The binder covers one face of a helix on Ragulator complex protein LAMTOR4 homolog from Dictyostelia, along with neighbouring strands and loops. This surface mixes hydrophobic side chains with polar and charged ones.

Target sequence: MSAPDILKDFKGSLTIEQDGSISSASGILQESFYNNKEFASTIISMLHDVNKITSSNNQEFKRMTVSFSEQTFIVTAIGTKIYVVVQ

Starting nanobody (VHH): QVKLQESGGGLVQPGGSLRLSCASSVPIDDFFLLGWYRQAPGKQRELVAGIVFFDRTSYADSVKGRFTISRDDAKNTVFLQMNSLTTEDTAVYYCNAKSATSRVIEEYWGQGTQVTVSS

Structure prediction before any mutation:
């Protein structure tokens, strides 16, 4: 089980830098389908659009959750880094 | 066609202030990242300040407390307020922006504006 404790129930994680590079990957997100710049760019693009909405409404963005039938992706930004986990 | 144009550079005495502006030919809310870099003679270009996702600001340690990055979306302009300048701040300052699609991250640079701090 990887630290920190918030990852104990997750199947995988990514840390995405602001240039789209991936500085850390674990679990199922180590696979090349996820561990690449195109996936990172998609996540960044989605976060940008969500933050555009929350910023326009003077609301604080906390996290973005994208649910599929088999998997749920949770995405957040802390500082300049972007964190993705899969449940 | 994205164009970024810096202005506000010049010669200033130590302890002085300058405000840099970066005007964008497109709305700046098109960019997930807006920033200022600088390059001193013989040194590598370094990040000075950035805004990510509209409101997450960051600063190089050497400028924290002295410089403030801000944005004015109505004017399509990013600013860098520089206070308490020292000779170590002498450099060409570049505006930088990044946009993202589902496939690619695009990066844009201005031409740069010279800031010279000397007595």
């Amino acid at each position: 089980m990887s630290a920190p404790d918030i990852l104990k129930d997750f199947k995988g994680s990514l840390t995405i830098e602001q240039d789209g590079s991936i500085s850390s990957a674990s679990g199922i997100l180590q696979e090349s389908f996820y561990n690449n710049k195109e996936f990172a760019s998609t996540i960044i693009s989605m976060l940008h659009d969500v933050n555009k909405i929350t910023s326009s409404n003077n609301q604080e963005f906390k996290r973005m959750t994208v649910s599929f039938s088999e998997q749920t992706f949770i995405v957040t930004a802390i500082g300049t880094k972007i964190y993705v986990v899969v449940q | 066609q994205v164009k970024l144009q810096e202005s506000g550079g010049g010669l200033v005495q130590p302890g002085g202030s300058l405000r840099l502006s970066c005007a964008s030919s497109v709305p700046i809310d098109d960019f997930f990242l807006l920033g200022w870099y600088r390059q001193a003679p013989g040194k590598q270009r370094e990040l000075v300040a950035g805004i990510v996702f509209f409101d997450r600001t960051s600063y190089a340690d050497s400028v924290k407390g002295r410089f403030t990055i801000s944005r004015d979306d109505a004017k399509n302009t990013v600013f860098l307020q520089m206070n308490s300048l020292t000779t170590e701040d002498t450099a060409v300052y570049y505006c930088n922006a990044k946009s993202a699609t589902s496939r690619v991250i695009e990066e844009y640079w201005g031409q740069g504006t010279q800031v010279t701090v000397s007595s």

Numbering runs sequentially along each chain, not by an antibody scheme. All structures and binding effects here are computed, not measured.

At the start, the binder's CDR1 loop lies over target Q18, H48 and K52. CDR2 spans the target helix from I44 to S55 and reaches A77 and I82, while CDR3 makes backbone hydrogen bonds to target S41 and T42. Each variant is built on, and compared with, the best design so far, called the working design.

## Variant 1: Positions 29 and 31

Would you rate D29→W/F31→Q as positive, negative or null for predicted affinity?

Strongly negative, most likely. In CDR1, D29 forms a salt bridge with target K52, while F31 only grazes target H48. The variant cannot be placed reliably on the target, so its contacts are unknown, and neither swap can be blamed alone.

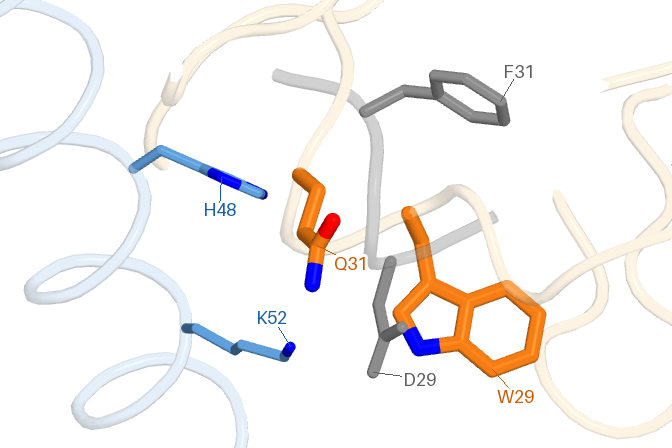
D29→W/F31→Q laid onto the earlier pose near target H48 and K52, with old side chains gray, new ones orange and target residues blue. In every panel, a dashed line is a polar contact in that particular model; the description keeps to bonds found in a majority of the models.

## Variant 2: Glutamate at 32

Does F32→E make the binder less effective?

Yes, it is predicted to bind far less well. The CDR1 ring rests against target Q18, I44 and H48, and no dependable pose emerges with glutamate. A charge probably suits the hydrophobic surface of target I44 poorly.

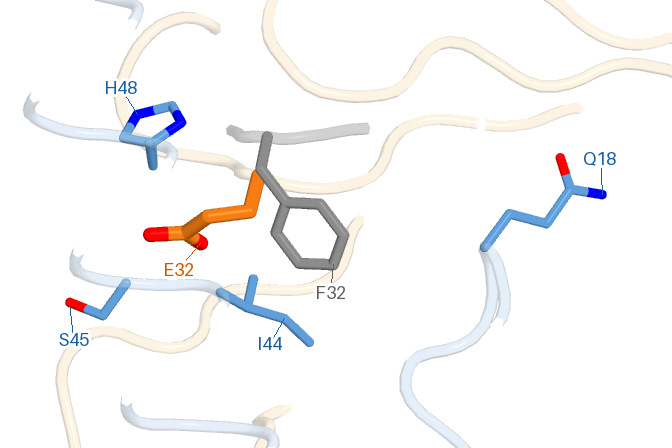
F32→E beside target Q18, I44, S45 and H48.

## Variant 3: Leucine at 32

Does F32→L give better predicted affinity than the working design has?

No, much poorer. Leucine keeps the position hydrophobic, yet the binding arrangement is again uncertain. This suggests that spanning target Q18, I44 and H48 takes the breadth of an aromatic ring.

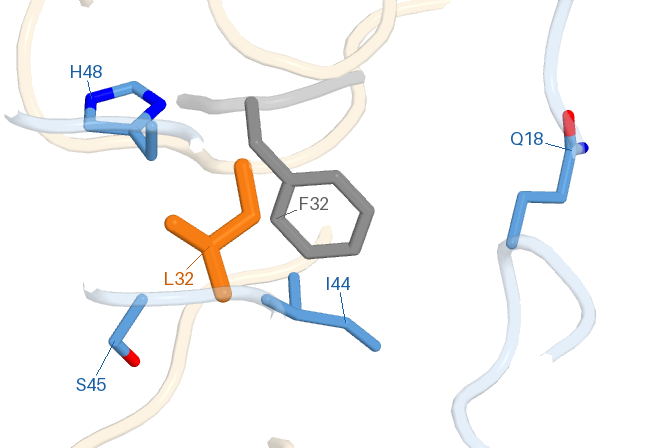
F32→L beside target Q18, I44, S45 and H48.

## Variant 4: Two valines

How does F53→V/I105→V alter recognition of the target?

Modelled recognition worsens sharply. F53 in CDR2 lies against target I44, L47, H48, N51 and I82, and I105 in CDR3 against target S41. The shorter valines may fail to reach these surfaces, though there is no trustworthy pose to confirm it.

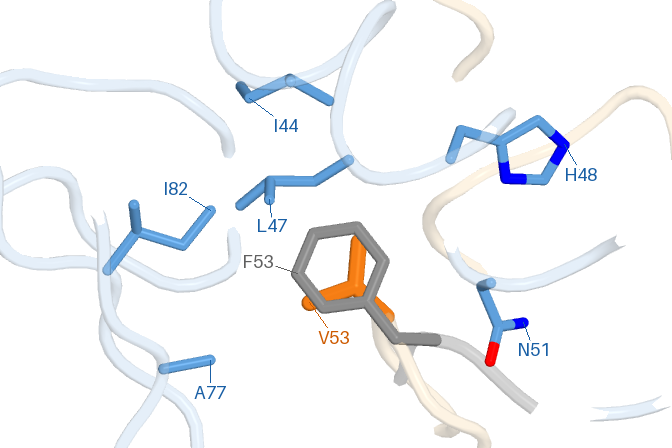
F53→V among target I44, L47, H48, N51 and I82.

## Variant 5: Alanine at 52

Is V52→A positive, negative or null for predicted affinity?

Negative, most likely. This CDR2 valine brushes target Q18 and T80, whereas alanine brushes only Q18. Binder F54 shifts from target H48 toward F61, binder F53 leaves target I44, and the salt bridge to target K52 breaks. Position 52 may therefore help seat its neighbours.

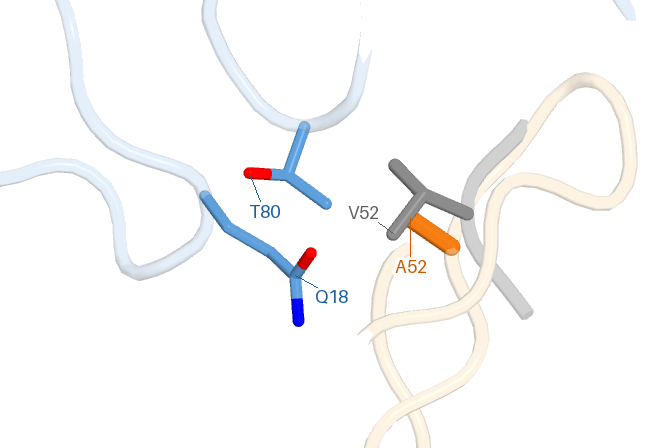
V52→A near target Q18 and T80.

## Variant 6: Asparagine at 31

Does F31→N render the binder less effective?

Yes, predicted binding is far weaker, and no reliable pose is found. The faint contact of binder F31 with target H48 does not explain this. The ring may instead support the shape of CDR1.

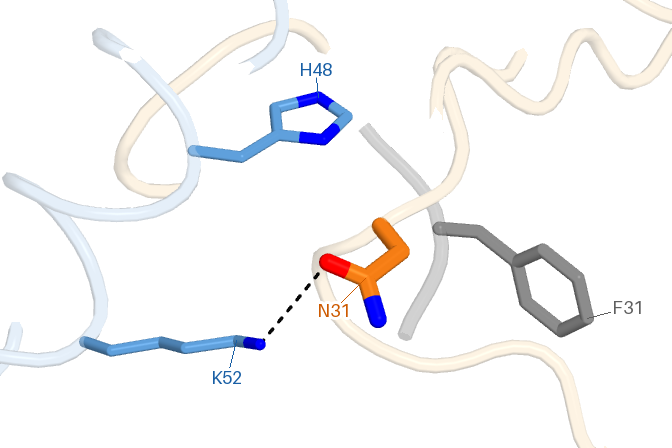
F31→N near target H48 and K52.

## Variant 7: Threonine at 29

Does D29→T improve on the working design's affinity?

No, computed affinity is poorer. Threonine keeps the backbone hydrogen bond to target H48 but loses both the packing and the salt bridge with target K52. Losing touch with that lysine altogether is the likely cost.

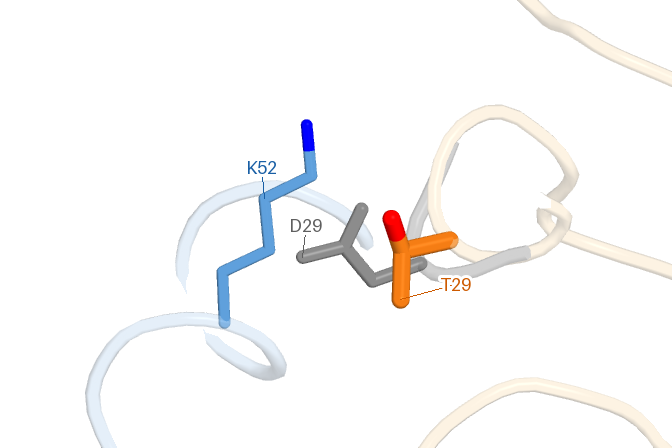
D29→T beside target K52.

## Variant 8: Positions 32 and 33

What does F32→Y/L33→W do to recognition?

Predicted recognition improves, and both CDR1 swaps enter the working design. Y32 keeps a ring against target I44 and H48 while adding a hydrogen bond to the backbone of target Q18. W33 retains leucine's contact with target Q18 and also reaches T80.

Elsewhere, binder F54 moves from target H48 and K52 toward V50 and F61, and binder D29 loses its salt bridge. The two swaps' contributions cannot be separated here.

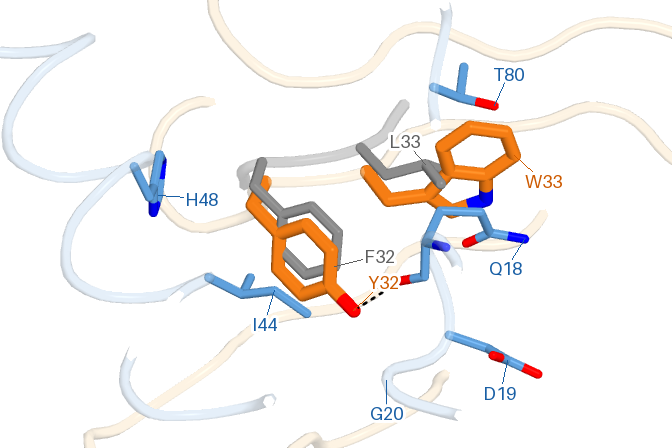
F32→Y/L33→W with target Q18, I44, H48 and T80.

## Variant 9: Rings at 53 and 105

How would you rate F53→Y/I105→F for predicted affinity?

Negative, most likely. Y53 hydrogen-bonds to the backbone of target T80 and touches A77 and I82, but gives up phenylalanine's helix contacts. F105 spreads beyond target S41 to G20, K37, A40 and I44. The hydroxyl may draw position 53 away from useful packing, although either swap could be responsible.

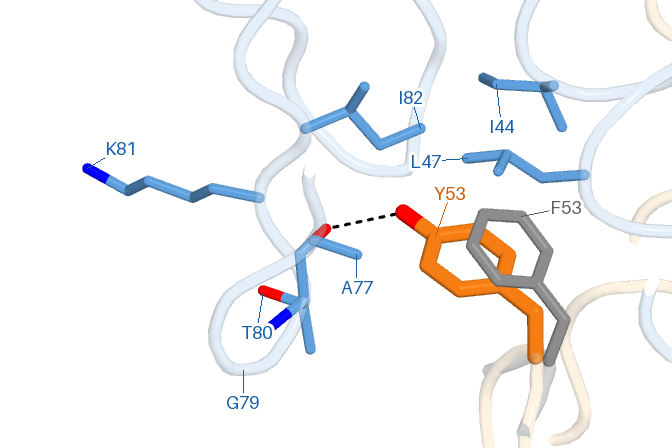
F53→Y with target I44, L47, A77, T80 and I82.

## Variant 10: Positions 52 and 56

Does V52→F/R56→H leave the binder less effective?

No, it is predicted to be more effective, and both CDR2 swaps are kept. Where valine touches only target T80, F52 covers Q18, T80 and I82. H56 rests on target G79, giving up arginine's hydrogen bonds to the backbone of target F61 and A77. Broader packing plausibly outweighs those bonds.

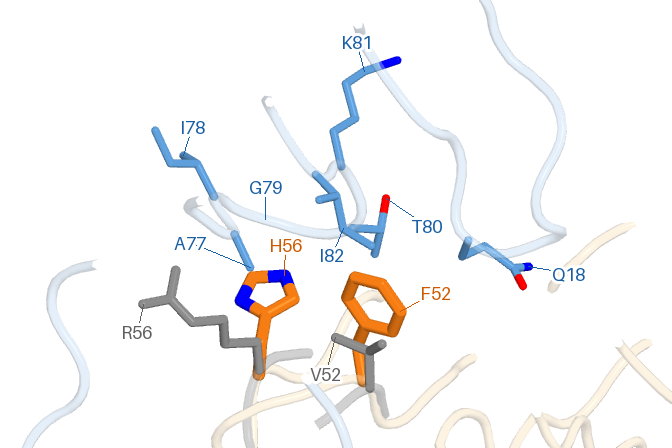
V52→F/R56→H with target Q18, A77, G79, T80 and I82.

## Variant 11: Asparagine at 52

Does F52→N bring better affinity than the working design has?

No, the expected affinity is poorer. Asparagine trades the ring's packing on target Q18, T80 and I82 for a hydrogen bond to the backbone of G79. Binder F53 also loses target I44 and I82. The polar contact apparently cannot repay the lost packing.

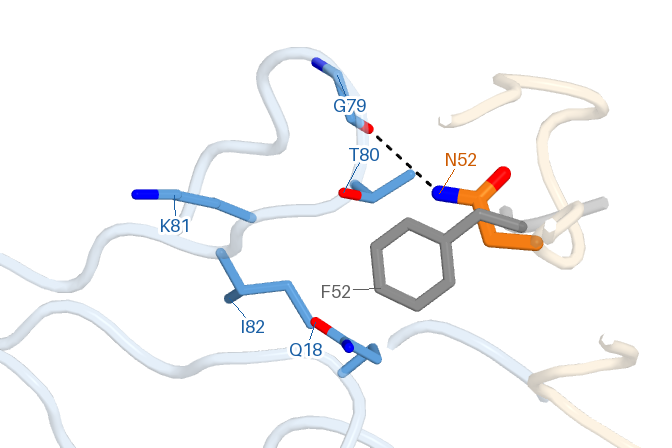
F52→N with target Q18, G79, T80 and I82.

## Variant 12: Positions 31 and 56

How does F31→Q/H56→L change recognition?

It is predicted to worsen greatly. Binder F31 skims target H48 and binder H56 meets target G79, but their replacements cannot be located with confidence. Variant 6 makes the loss of F31 a suspect, without clearing the leucine.

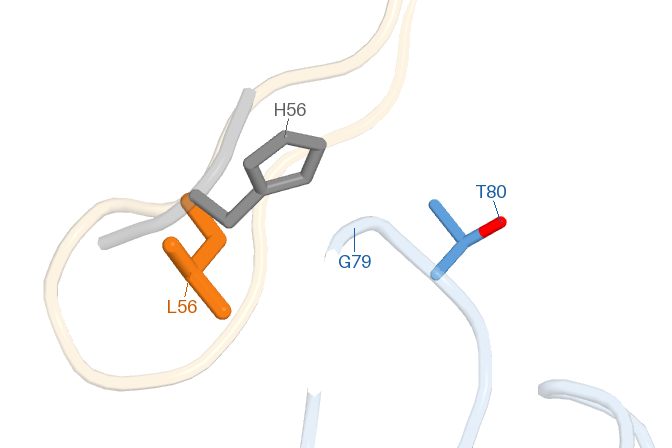
H56→L laid onto the earlier pose near target G79 and T80.

## Variant 13: Leucine at 53

Is F53→L positive, negative or null for computed affinity?

Positive, most likely, and it joins the working design. Leucine keeps target L47 and H48 while letting go of I44 and I82, so contacts alone do not explain the gain. It may fit more comfortably beside the bulky binder F52.

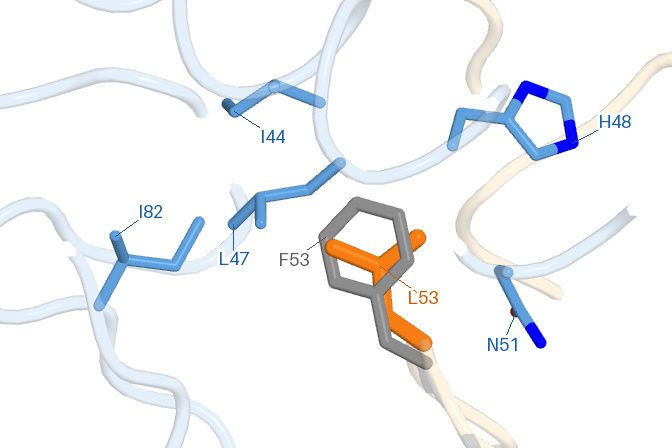
F53→L among target I44, L47, H48, N51 and I82.

## Variant 14: Positions 33 and 104

Does W33→A/V104→E make binding less effective?

No, it is modelled as about equally effective, and the working design stays unchanged. A33 loses tryptophan's contact with target Q18, and binder Y37 and K98 lose their hydrogen bonds to that residue. In CDR3, E104 keeps valine's backbone bond to target S41, which needs no particular side chain. Both positions seem tolerant, unless opposing effects cancel.

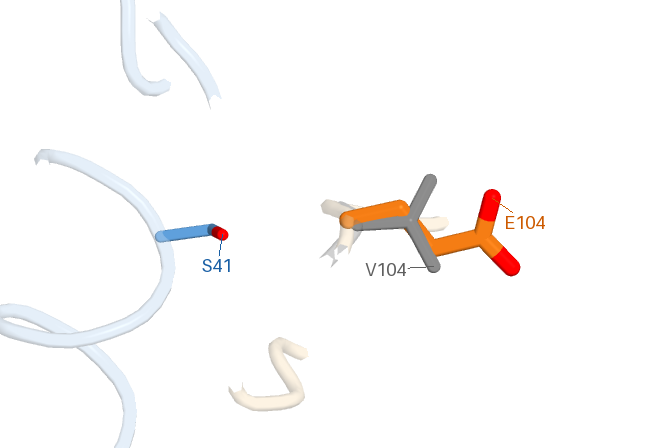
V104→E beside target S41.

## Variant 15: Isoleucine at 52

Does F52→I raise affinity above that of the working design?

No, predicted affinity is far poorer. Isoleucine touches the same target residues, Q18, T80 and I82. However, binder F54 slides from target V50 and F61 back to H48 and K52, losing its backbone bond to N51. The flat ring at 52 may position CDR2 in a way that a branched side chain cannot.

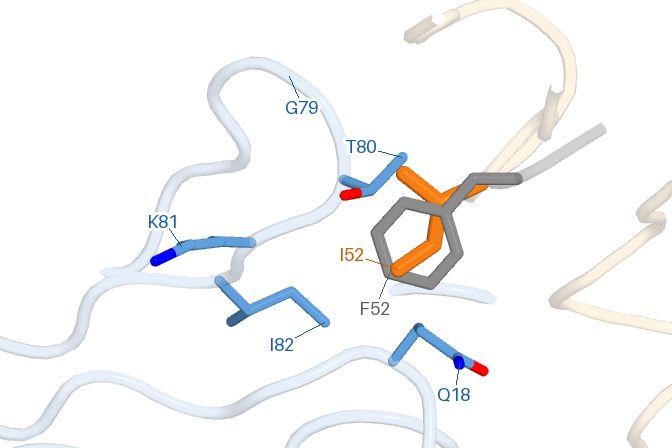
F52→I with target Q18, T80 and I82.

## Variant 16: Positions 32 and 54

How does Y32→K/F54→Y affect recognition?

Computed recognition becomes much worse. K32 still lies along target I44 and H48 but lacks tyrosine's bond to Q18. Y54 leaves target L47, V50, F61 and A77 for the more polar H48, K52 and S55, perhaps because its hydroxyl resists burial. Binder D29 and D30 gain salt bridges to target K52, though D30 also nears the like-charged target D49. Either swap could drive the loss.

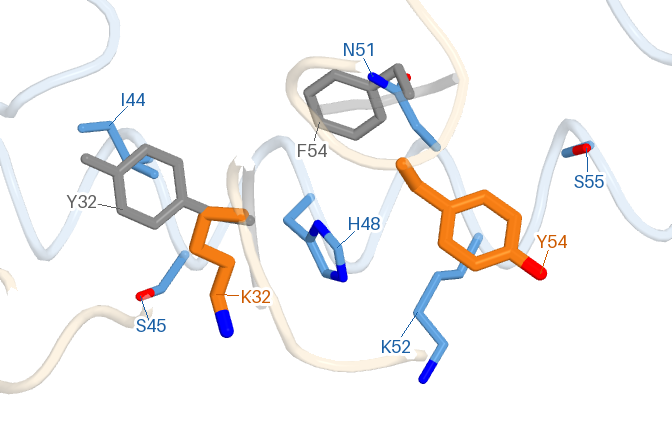
Y32→K/F54→Y, with the old binder laid onto the new pose, near target I44, H48, N51, K52 and S55.

## What this target wants

The best design carries F32→Y/L33→W/V52→F/F53→L/R56→H and is predicted, with a confidently modelled interface, to bind far better than the start.

Final sequence: QVKLQESGGGLVQPGGSLRLSCASSVPIDDFYWLGWYRQAPGKQRELVAGIFLFDHTSYADSVKGRFTISRDDAKNTVFLQMNSLTTEDTAVYYCNAKSATSRVIEEYWGQGTQVTVSS

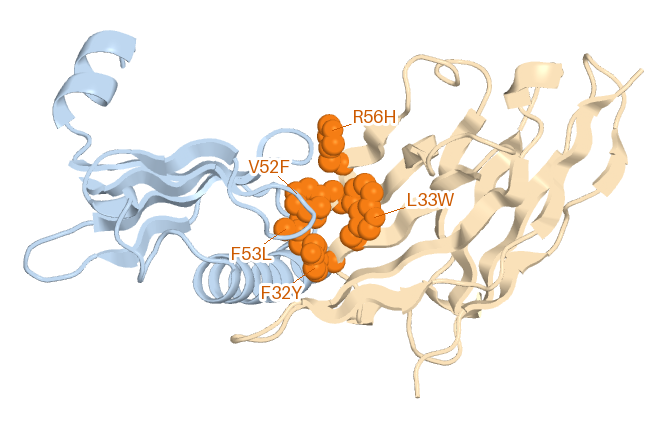
The final complex, with the target pale blue, the binder pale orange and side chains that differ from the start as orange spheres.

The predictions favor a hydrophobic CDR2: phenylalanine at 52 against target Q18, T80 and I82, leucine at 53 against target L47 and H48, and phenylalanine at 54 toward target V50 and F61. In CDR1, they favor keeping F31, an aromatic ring at 32 over target I44 and H48, and D29 beside target K52. CDR3 holds target S41 and T42 largely through backbone bonds. Binder positions 33 and 104 appear more forgiving, and the separate value of H56 is untested.

The predictions argue against replacing the rings at 31, 32 and 52, even with leucine at 32 or isoleucine at 52. They also disfavor trading hydrophobic packing in CDR2 for polar contacts, though the evidence against tyrosine at 53 and 54 comes only from paired swaps.